Engineer: The site on this enamine/imine deaminase is mostly helical, with aromatic and aliphatic side chains lying among charged ones. How does a nanobody cover the greasy parts without burying a charge that has no partner?

The target sequence is: MTIIKTLKAPKAIGPYSQGILVKDTLYVSGQLPVELETGVKIDDVYAATLKSLAYILEIVKAAGMVKENICKCTVYLKDLGDFATMNKAYSHFFGDHKPARAAFEVSKLPKDVVVEIDCIAVK

The starting nanobody is: QLQLVESGGGLVQAGGSLRLSCTASGSTYLMGWFRQGPGKEREFVAVIRVSDGSTYYVDSVKGRFTISRDNAKNTLYLQMNSLKSEDTAVYYCAALASSTDVVFKYWGKGTRVTVSS

Backbone model:
Amino acid sequence: MTIIKTLKAPKAIGPYSQGILVKDTLYVSGQLPVELETGVKIDDVYAATLKSLAYILEIVKAAGMVKENICKCTVYLKDLGDFATMNKAYSHFFGDHKPARAAFEVSKLPKDVVVEIDCIAVK
Amino acid sequence: QLQLVESGGGLVQAGGSLRLSCTASGSTYLMGWFRQGPGKEREFVAVIRVSDGSTYYVDSVKGRFTISRDNAKNTLYLQMNSLKSEDTAVYYCAALASSTDVVFKYWGKGTRVTVSS
């Protein structure tokens, strides 16, 4: 079991890792759409979704994997009315790659962000 | 290194129009426009995916701004209609260079748009 870290995604400040690699499988913690240096949250859902996915990809790359190794994403939305906007950013990010996905509304997210995304990647 | 050069900024009256251009020196995957108003954070405006022309706009510019691209000239455009004073900003062209990178790493120097009443 290998702890995966990168300075290109928000530091893990708490009882969790950015990523955990078990054999061929990487488990990536939920990524919040905050600016890396200032911590300021991004309120535009399109930009926020891209930012969370960008952080996921940085962690995936730190484990020696590529975007196409991402096989499952879970998308947590503050407001499900933002689904179409999230979906546009998600589609722009992944292109032809289509991970398994769940997306749903939650009652509250850390820092009151508009979206949080986690993933599983497999070599 | 990918270089992005913006042009087309200027002074315009409210209700007027401007067209911004951005020429890229190399391959791009996503191209977009961001802006930074006085005393504000840089904000997203519009984006286009190069491969199929799929677009997205922030709500504040929907119906007024149109992003487009001329693939042969490797040039991105932003047609801005019905301009408002709140559209006053420095506009930046930005790009993701490939589908394997997801950070807007490449930025132009910006072109200033001033909307007066």

Analyst: We can compare mutants, each made from the best design so far, the parent sequence. All structures and outcomes here are computed, not measured. Numbering is sequential along each chain, with no antibody scheme.

Engineer: Is the mutant with Ser54Ile and Val102Glu likely to gain or lose affinity?

Analyst: It is predicted to lose a great deal. In the parent sequence, Ser54 hydrogen-bonds to target His92, and Val102 rests against target Ala54, Leu57 and Phe93. The mutant has no reliable placement. A carboxylate near target Glu58 may be repelled, but either replacement could be responsible.

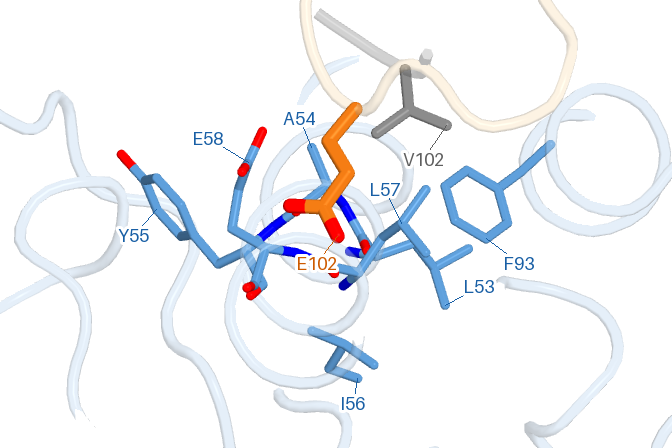
Val102Glu is laid onto the parent's pose near target Ala54, Leu57, Glu58 and Phe93, with the old side chain gray, the new one orange and target residues blue. Here and below, any dashes link polar atoms that lie close in one sampled model; the text counts only contacts that most of the models share.

Engineer: Does Phe104Pro raise, lower or preserve binding?

Analyst: It lowers predicted binding. Phe104 only grazes target Leu50, yet with proline the binding geometry becomes uncertain. So light a contact explains little; proline may distort the binder's loop.

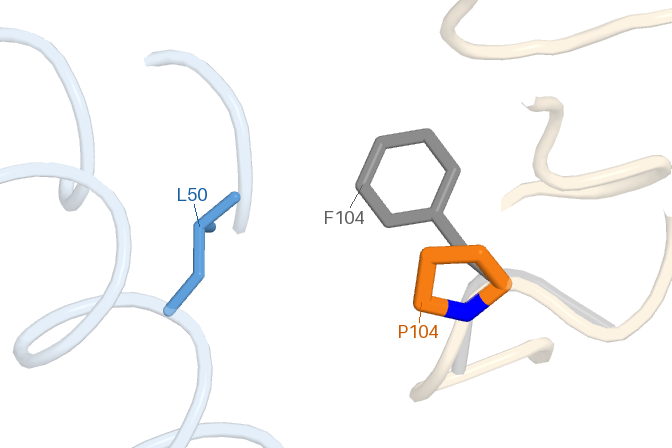
Phe104Pro is shown with target Leu50.

Engineer: How would you describe the impact of Tyr56Arg?

Analyst: Strongly negative, by prediction. Tyr56 hydrogen-bonds to target Asp44 and lies against target Tyr46 and Thr85. Arginine could in principle pair with the aspartate, but no convincing complex emerges, suggesting that the phenol's shape matters.

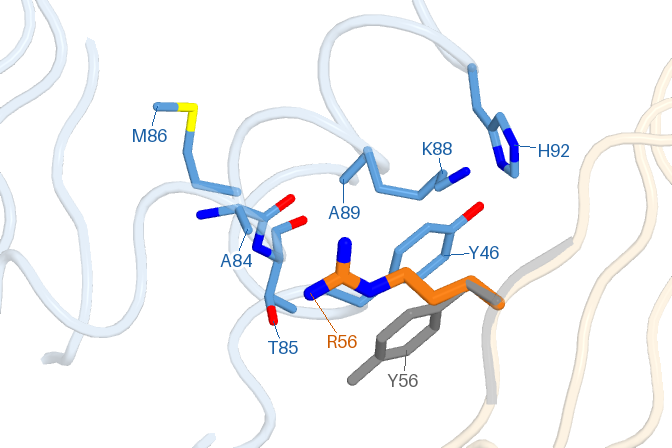
Tyr56Arg is laid onto the parent's pose near target Tyr46, Thr85 and Lys88.

Engineer: Is the mutant with Arg49Lys and Phe104Pro a stronger binder than the parent sequence?

Analyst: No, it is predicted to be much weaker. Arg49 hydrogen-bonds to the backbone of target Ser91 and leans on target His92, while the mutant cannot be placed with confidence. It fares worse than Phe104Pro alone, so lysine seems to add a cost.

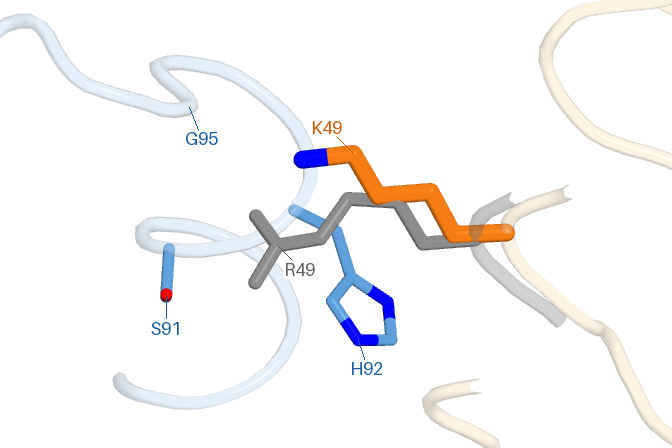
Arg49Lys is shown with target Ser91, His92 and Gly95.

Engineer: My colleague thinks Thr55Leu with Tyr56Val binds more poorly. Is that true?

Analyst: Yes, the prediction agrees. Thr55 only brushes target Lys88, whereas valine at binder position 56 lacks the ring and hydroxyl that meet target Tyr46 and Asp44. That may be why no clear pose forms, though the two effects cannot be separated.

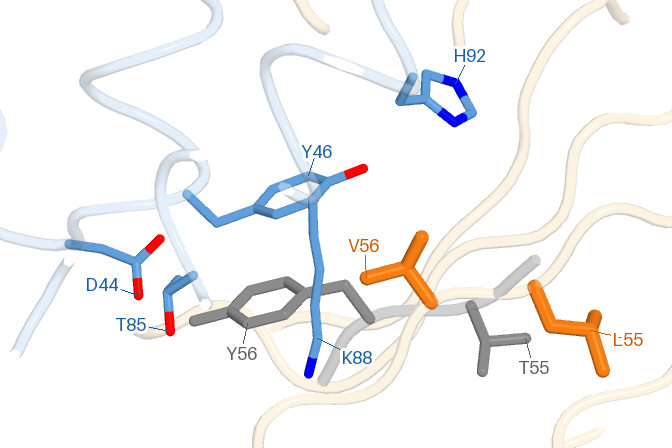
Tyr56Val and Thr55Leu are shown with target Asp44, Tyr46, Thr85 and Lys88.

Engineer: Should Tyr29His with Arg49Lys go into affinity maturation?

Analyst: No, the pair badly undermines modelled binding. Tyr29 and Arg49 normally hydrogen-bond to the target backbone at His92 and Ser91, respectively. The mutant's placement is unreliable, and neither replacement can be singled out.

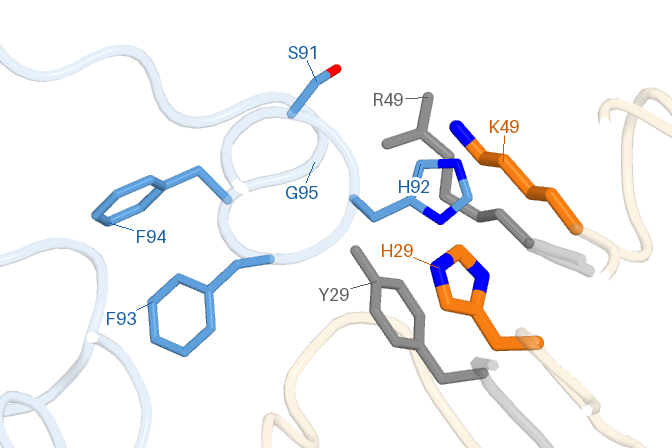
Arg49Lys and Tyr29His are shown with target Ser91 through Gly95.

Engineer: Would Val102Ile gain or lose affinity?

Analyst: It is expected to lose affinity. Isoleucine adds just one carbon where valine meets target Ala54, Leu57 and Phe93, yet the complex becomes doubtful. Room against that helix may be limited.

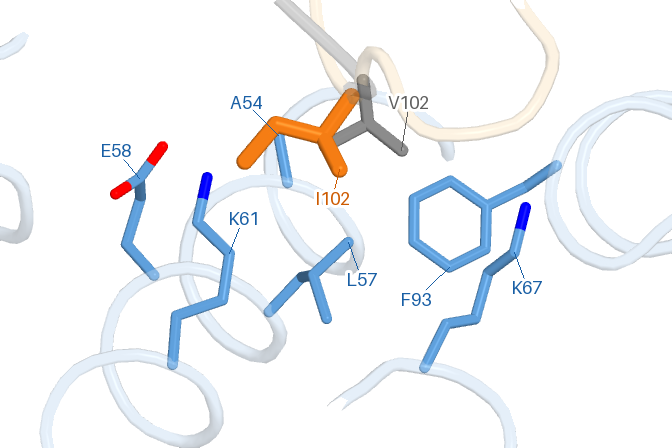
Val102Ile is shown with target Ala54, Leu57 and Phe93.

Engineer: Does Val102Ser raise, lower or preserve binding?

Analyst: It raises predicted binding and enters the parent sequence. Serine gives up target Phe93, stays against target Ala54 and Leu57, and adds a hydrogen bond to target Glu58. A small hydroxyl side chain seems to suit this border between greasy and charged surface.

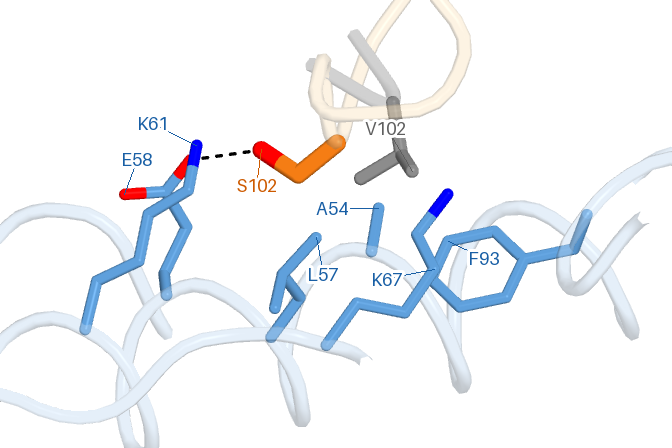
Val102Ser is shown with target Ala54, Leu57 and Glu58.

Engineer: What is the impact of Arg49Ser with Tyr56Phe?

Analyst: Very negative, as modelled. Serine lacks arginine's reach toward target Ser91, and phenylalanine lacks the hydroxyl that bonds to target Asp44. No dependable pose remains, and this pair alone cannot tell us which loss matters.

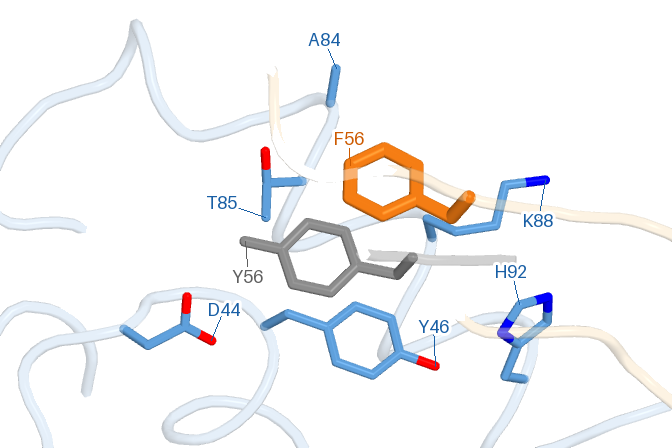
Tyr56Phe is shown with target Asp44, Tyr46 and Thr85.

Engineer: Is Leu96Tyr a stronger binder than the parent sequence?

Analyst: Yes, it is predicted to be stronger, and it is kept alongside Ser102. Leu96 has no consistent target contact, while tyrosine just reaches target Leu50 and Phe93. A hydrogen bond to target Lys88 also passes from binder Ser54 to the backbone of binder Thr55. The ring may help by adjusting how the nanobody sits.

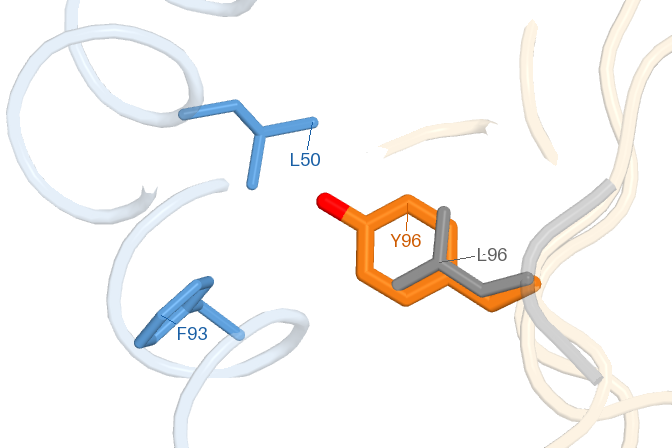
Leu96Tyr is shown with target Leu50 and Phe93.

Engineer: My colleague expects Tyr29Pro to bind more poorly. Your opinion?

Analyst: Yes, far more poorly in the prediction. Tyr29 hydrogen-bonds to the target backbone at His92 and Gly95, whereas proline makes no lasting contact. Binder Ser102 also loses its hold on target Leu57 and Glu58, so the disturbance appears to spread.

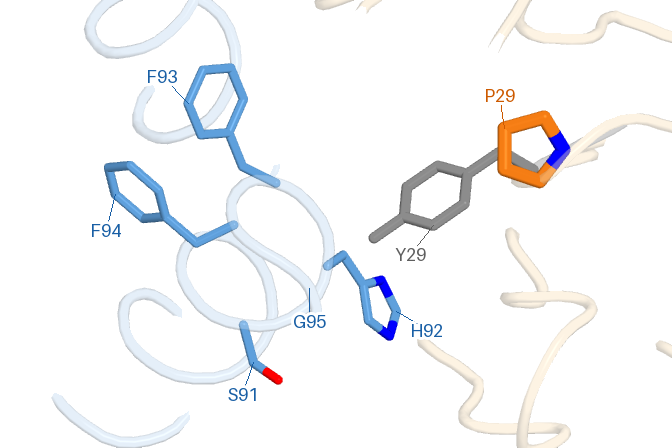
Tyr29Pro is shown with target His92, Phe93 and Gly95.

Engineer: Should Arg49Ala go into affinity maturation?

Analyst: It is optional, since computed binding is about the same, and the parent sequence stays. Alanine loses the bond to target Ser91 but still touches target His92. Binder Tyr29 gains a bond to the backbone of target Phe93, perhaps compensating, while binder Ser54 stops packing against that histidine.

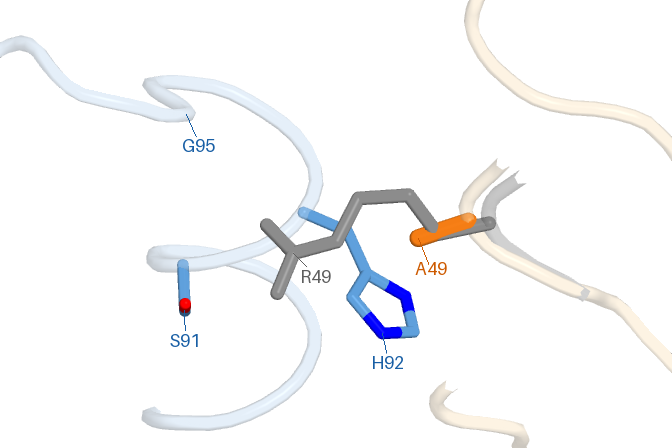
Arg49Ala is shown with target Ser91, His92 and Gly95.

Engineer: Is Arg49Ser alone likely to gain or lose affinity?

Analyst: Likely neither; predicted affinity holds, and the parent sequence is unchanged. The contacts shift just as with alanine, so arginine's hydrogen bond looks dispensable. That points to Tyr56Phe as the problem in the earlier pair, although that mutant lacks Tyr96.

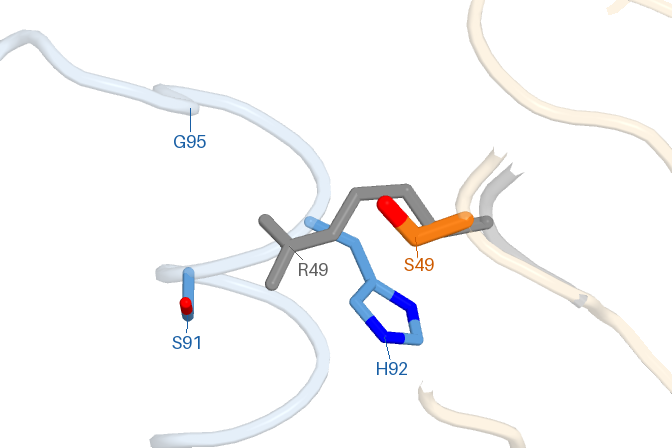
Arg49Ser is shown with target Ser91, His92 and Gly95.

Engineer: How would you describe the effect of Leu30Gln?

Analyst: Sharply negative, the prediction suggests. Leu30 sits against target His92, and with glutamine there is no trustworthy arrangement. A polar amide is probably a poor substitute for leucine's hydrocarbon surface against that ring.

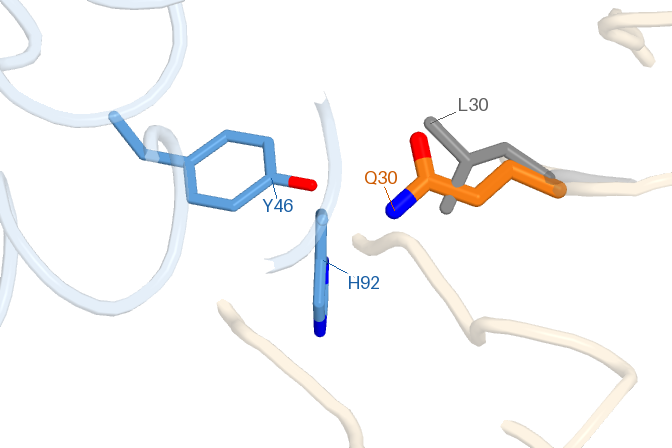
Leu30Gln is laid onto the parent's pose near target Tyr46 and His92.

Engineer: What about the impact of Leu30Ser with Ser99Ile?

Analyst: It is predicted to be strongly negative too. Serine offers target His92 less surface than leucine does. Binder Ser99 bonds to target Lys67 through its backbone, which isoleucine retains but might displace. The pose is unresolved, and either change could contribute.

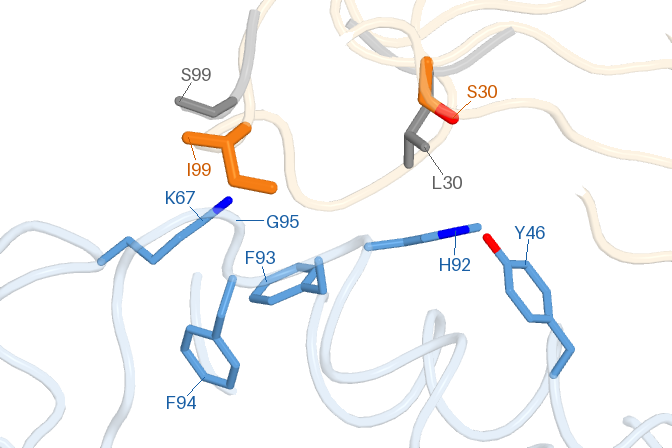
Ser99Ile and Leu30Ser are laid onto the parent's pose near target Lys67 and His92.

Engineer: Does Val47Tyr make a stronger binder than the parent sequence?

Analyst: No, a much weaker one, as computed. Val47 nestles against target Tyr46, and the mutant finds no settled position. The larger ring probably crowds a spot that valine already fills.

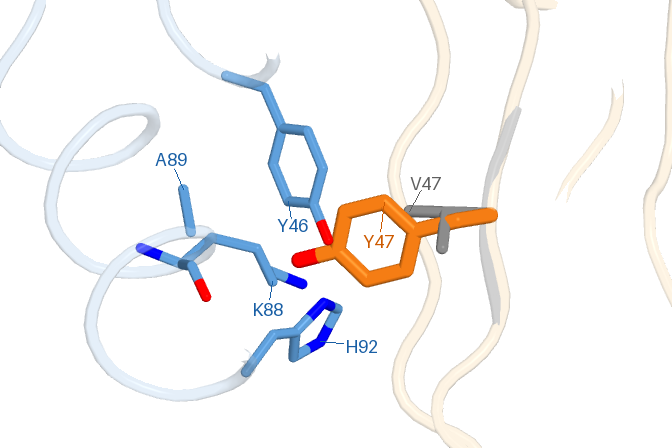
Val47Tyr is laid onto the parent's pose near target Tyr46, Lys88, Ala89 and His92.

Engineer: Is Tyr56Leu a poorer binder, as my colleague suspects?

Analyst: Yes, predicted binding is far poorer. Tyr56 engages target Asp44, Tyr46 and Thr85, but the mutant adopts a different pose, with leucine against target Gly39 and Val40. Hydrophobicity alone seems insufficient to hold the original arrangement.

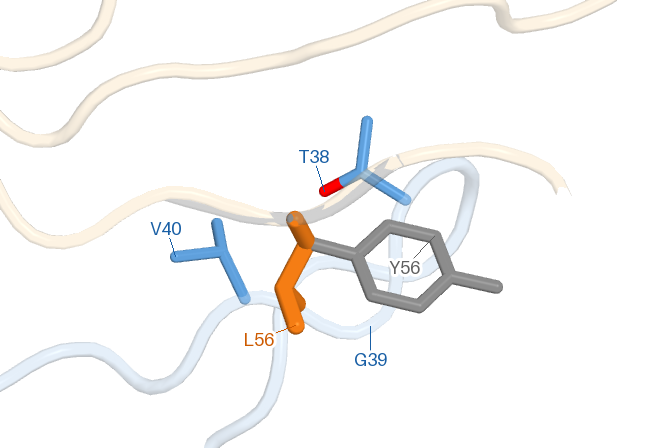
Tyr56Leu is shown near target Thr38, Gly39 and Val40, with the old binder laid onto the new pose.

Engineer: Should Tyr29Phe with Arg49Ser go into affinity maturation?

Analyst: Yes, the pair boosts predicted binding, and both join the parent sequence. Phe29 trades tyrosine's hydrogen bonds for packing against target Phe93 and Gly95. Ser49 gives up target Ser91 but stays against target His92. Elsewhere, binder Phe44 reaches target Leu50, and binder Ser102 settles against target Glu58. Binder Ser54 swaps packing on target His92 for a hydrogen bond from its own backbone, and binder Tyr56 loses its packing against target Asp44. Since Arg49Ser alone is neutral, phenylalanine probably supplies the gain, though it may need serine alongside it.

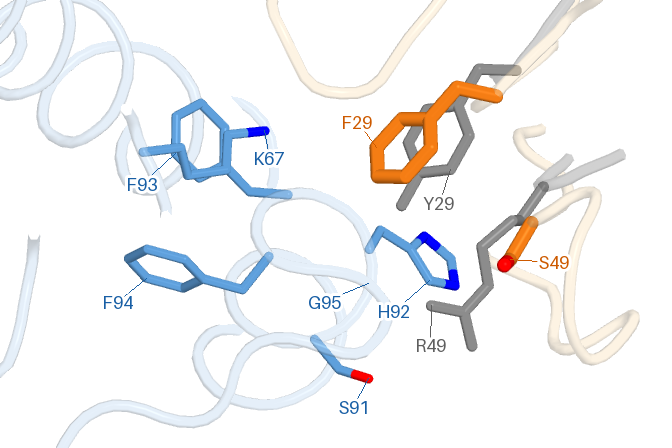
Tyr29Phe and Arg49Ser are shown with target Ser91, His92, Phe93 and Gly95.

Engineer: Is Asp101Tyr likely to gain or lose affinity?

Analyst: It is expected to lose heavily. Asp101 only skims target Leu57 and Lys67, and tyrosine keeps just the light touch on the leucine. However, binder Phe44 loses target Leu50, and binder Ser102 loses a hydrogen bond to target Lys61. The harm looks indirect, perhaps through a shifted loop.

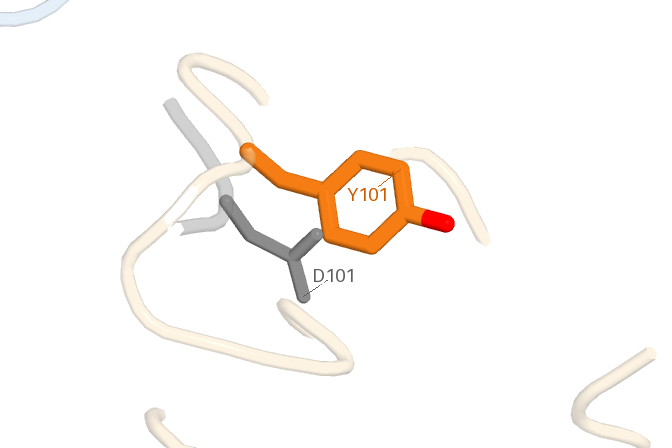
Asp101Tyr is shown with no target residue close enough to be drawn.

Engineer: Which design comes out best overall?

Analyst: The one carrying Tyr29Phe, Arg49Ser, Leu96Tyr and Val102Ser. It is predicted to bind far better than the start, with a confidently modelled interface.

Its sequence is: QLQLVESGGGLVQAGGSLRLSCTASGSTFLMGWFRQGPGKEREFVAVISVSDGSTYYVDSVKGRFTISRDNAKNTLYLQMNSLKSEDTAVYYCAAYASSTDSVFKYWGKGTRVTVSS

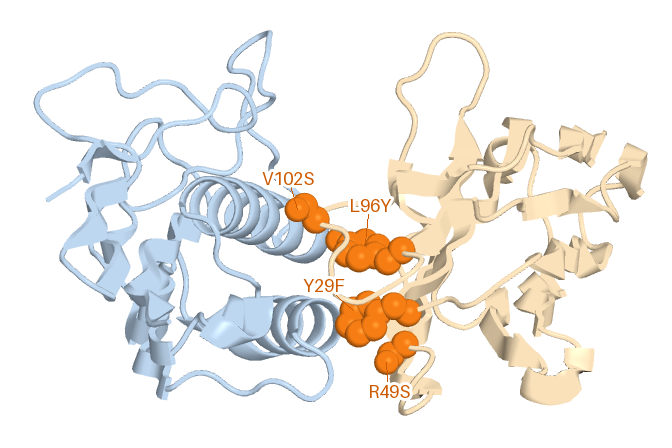
The whole final complex is shown with the target pale blue, the binder pale orange and the side chains that differ from the start as orange spheres.

Engineer: What does this target want from a binder?

Analyst: The predictions favor covering target Tyr46 with binder Phe44, a compact Val47 and Tyr56, whose hydroxyl also reaches target Asp44. Around target His92 and Phe93, they favor hydrophobic Phe29 and Leu30 on the binder, with Ser54 supplying hydrogen bonds. Binder position 49 can be small, and position 96 does better with tyrosine than leucine.

At the charged edge, they favor a small polar side chain at binder position 102, where serine bonds to target Glu58 and Lys61. The backbones of binder Ser99 and Thr100 meanwhile hold target Lys67 and Lys61.

On the binder, the predictions argue against replacing Tyr56, adding bulk at 47, 101 or 102, making 30 polar, or putting proline at 29 or 104. Lysine at 49 is also suspect, though it appears only in pairs.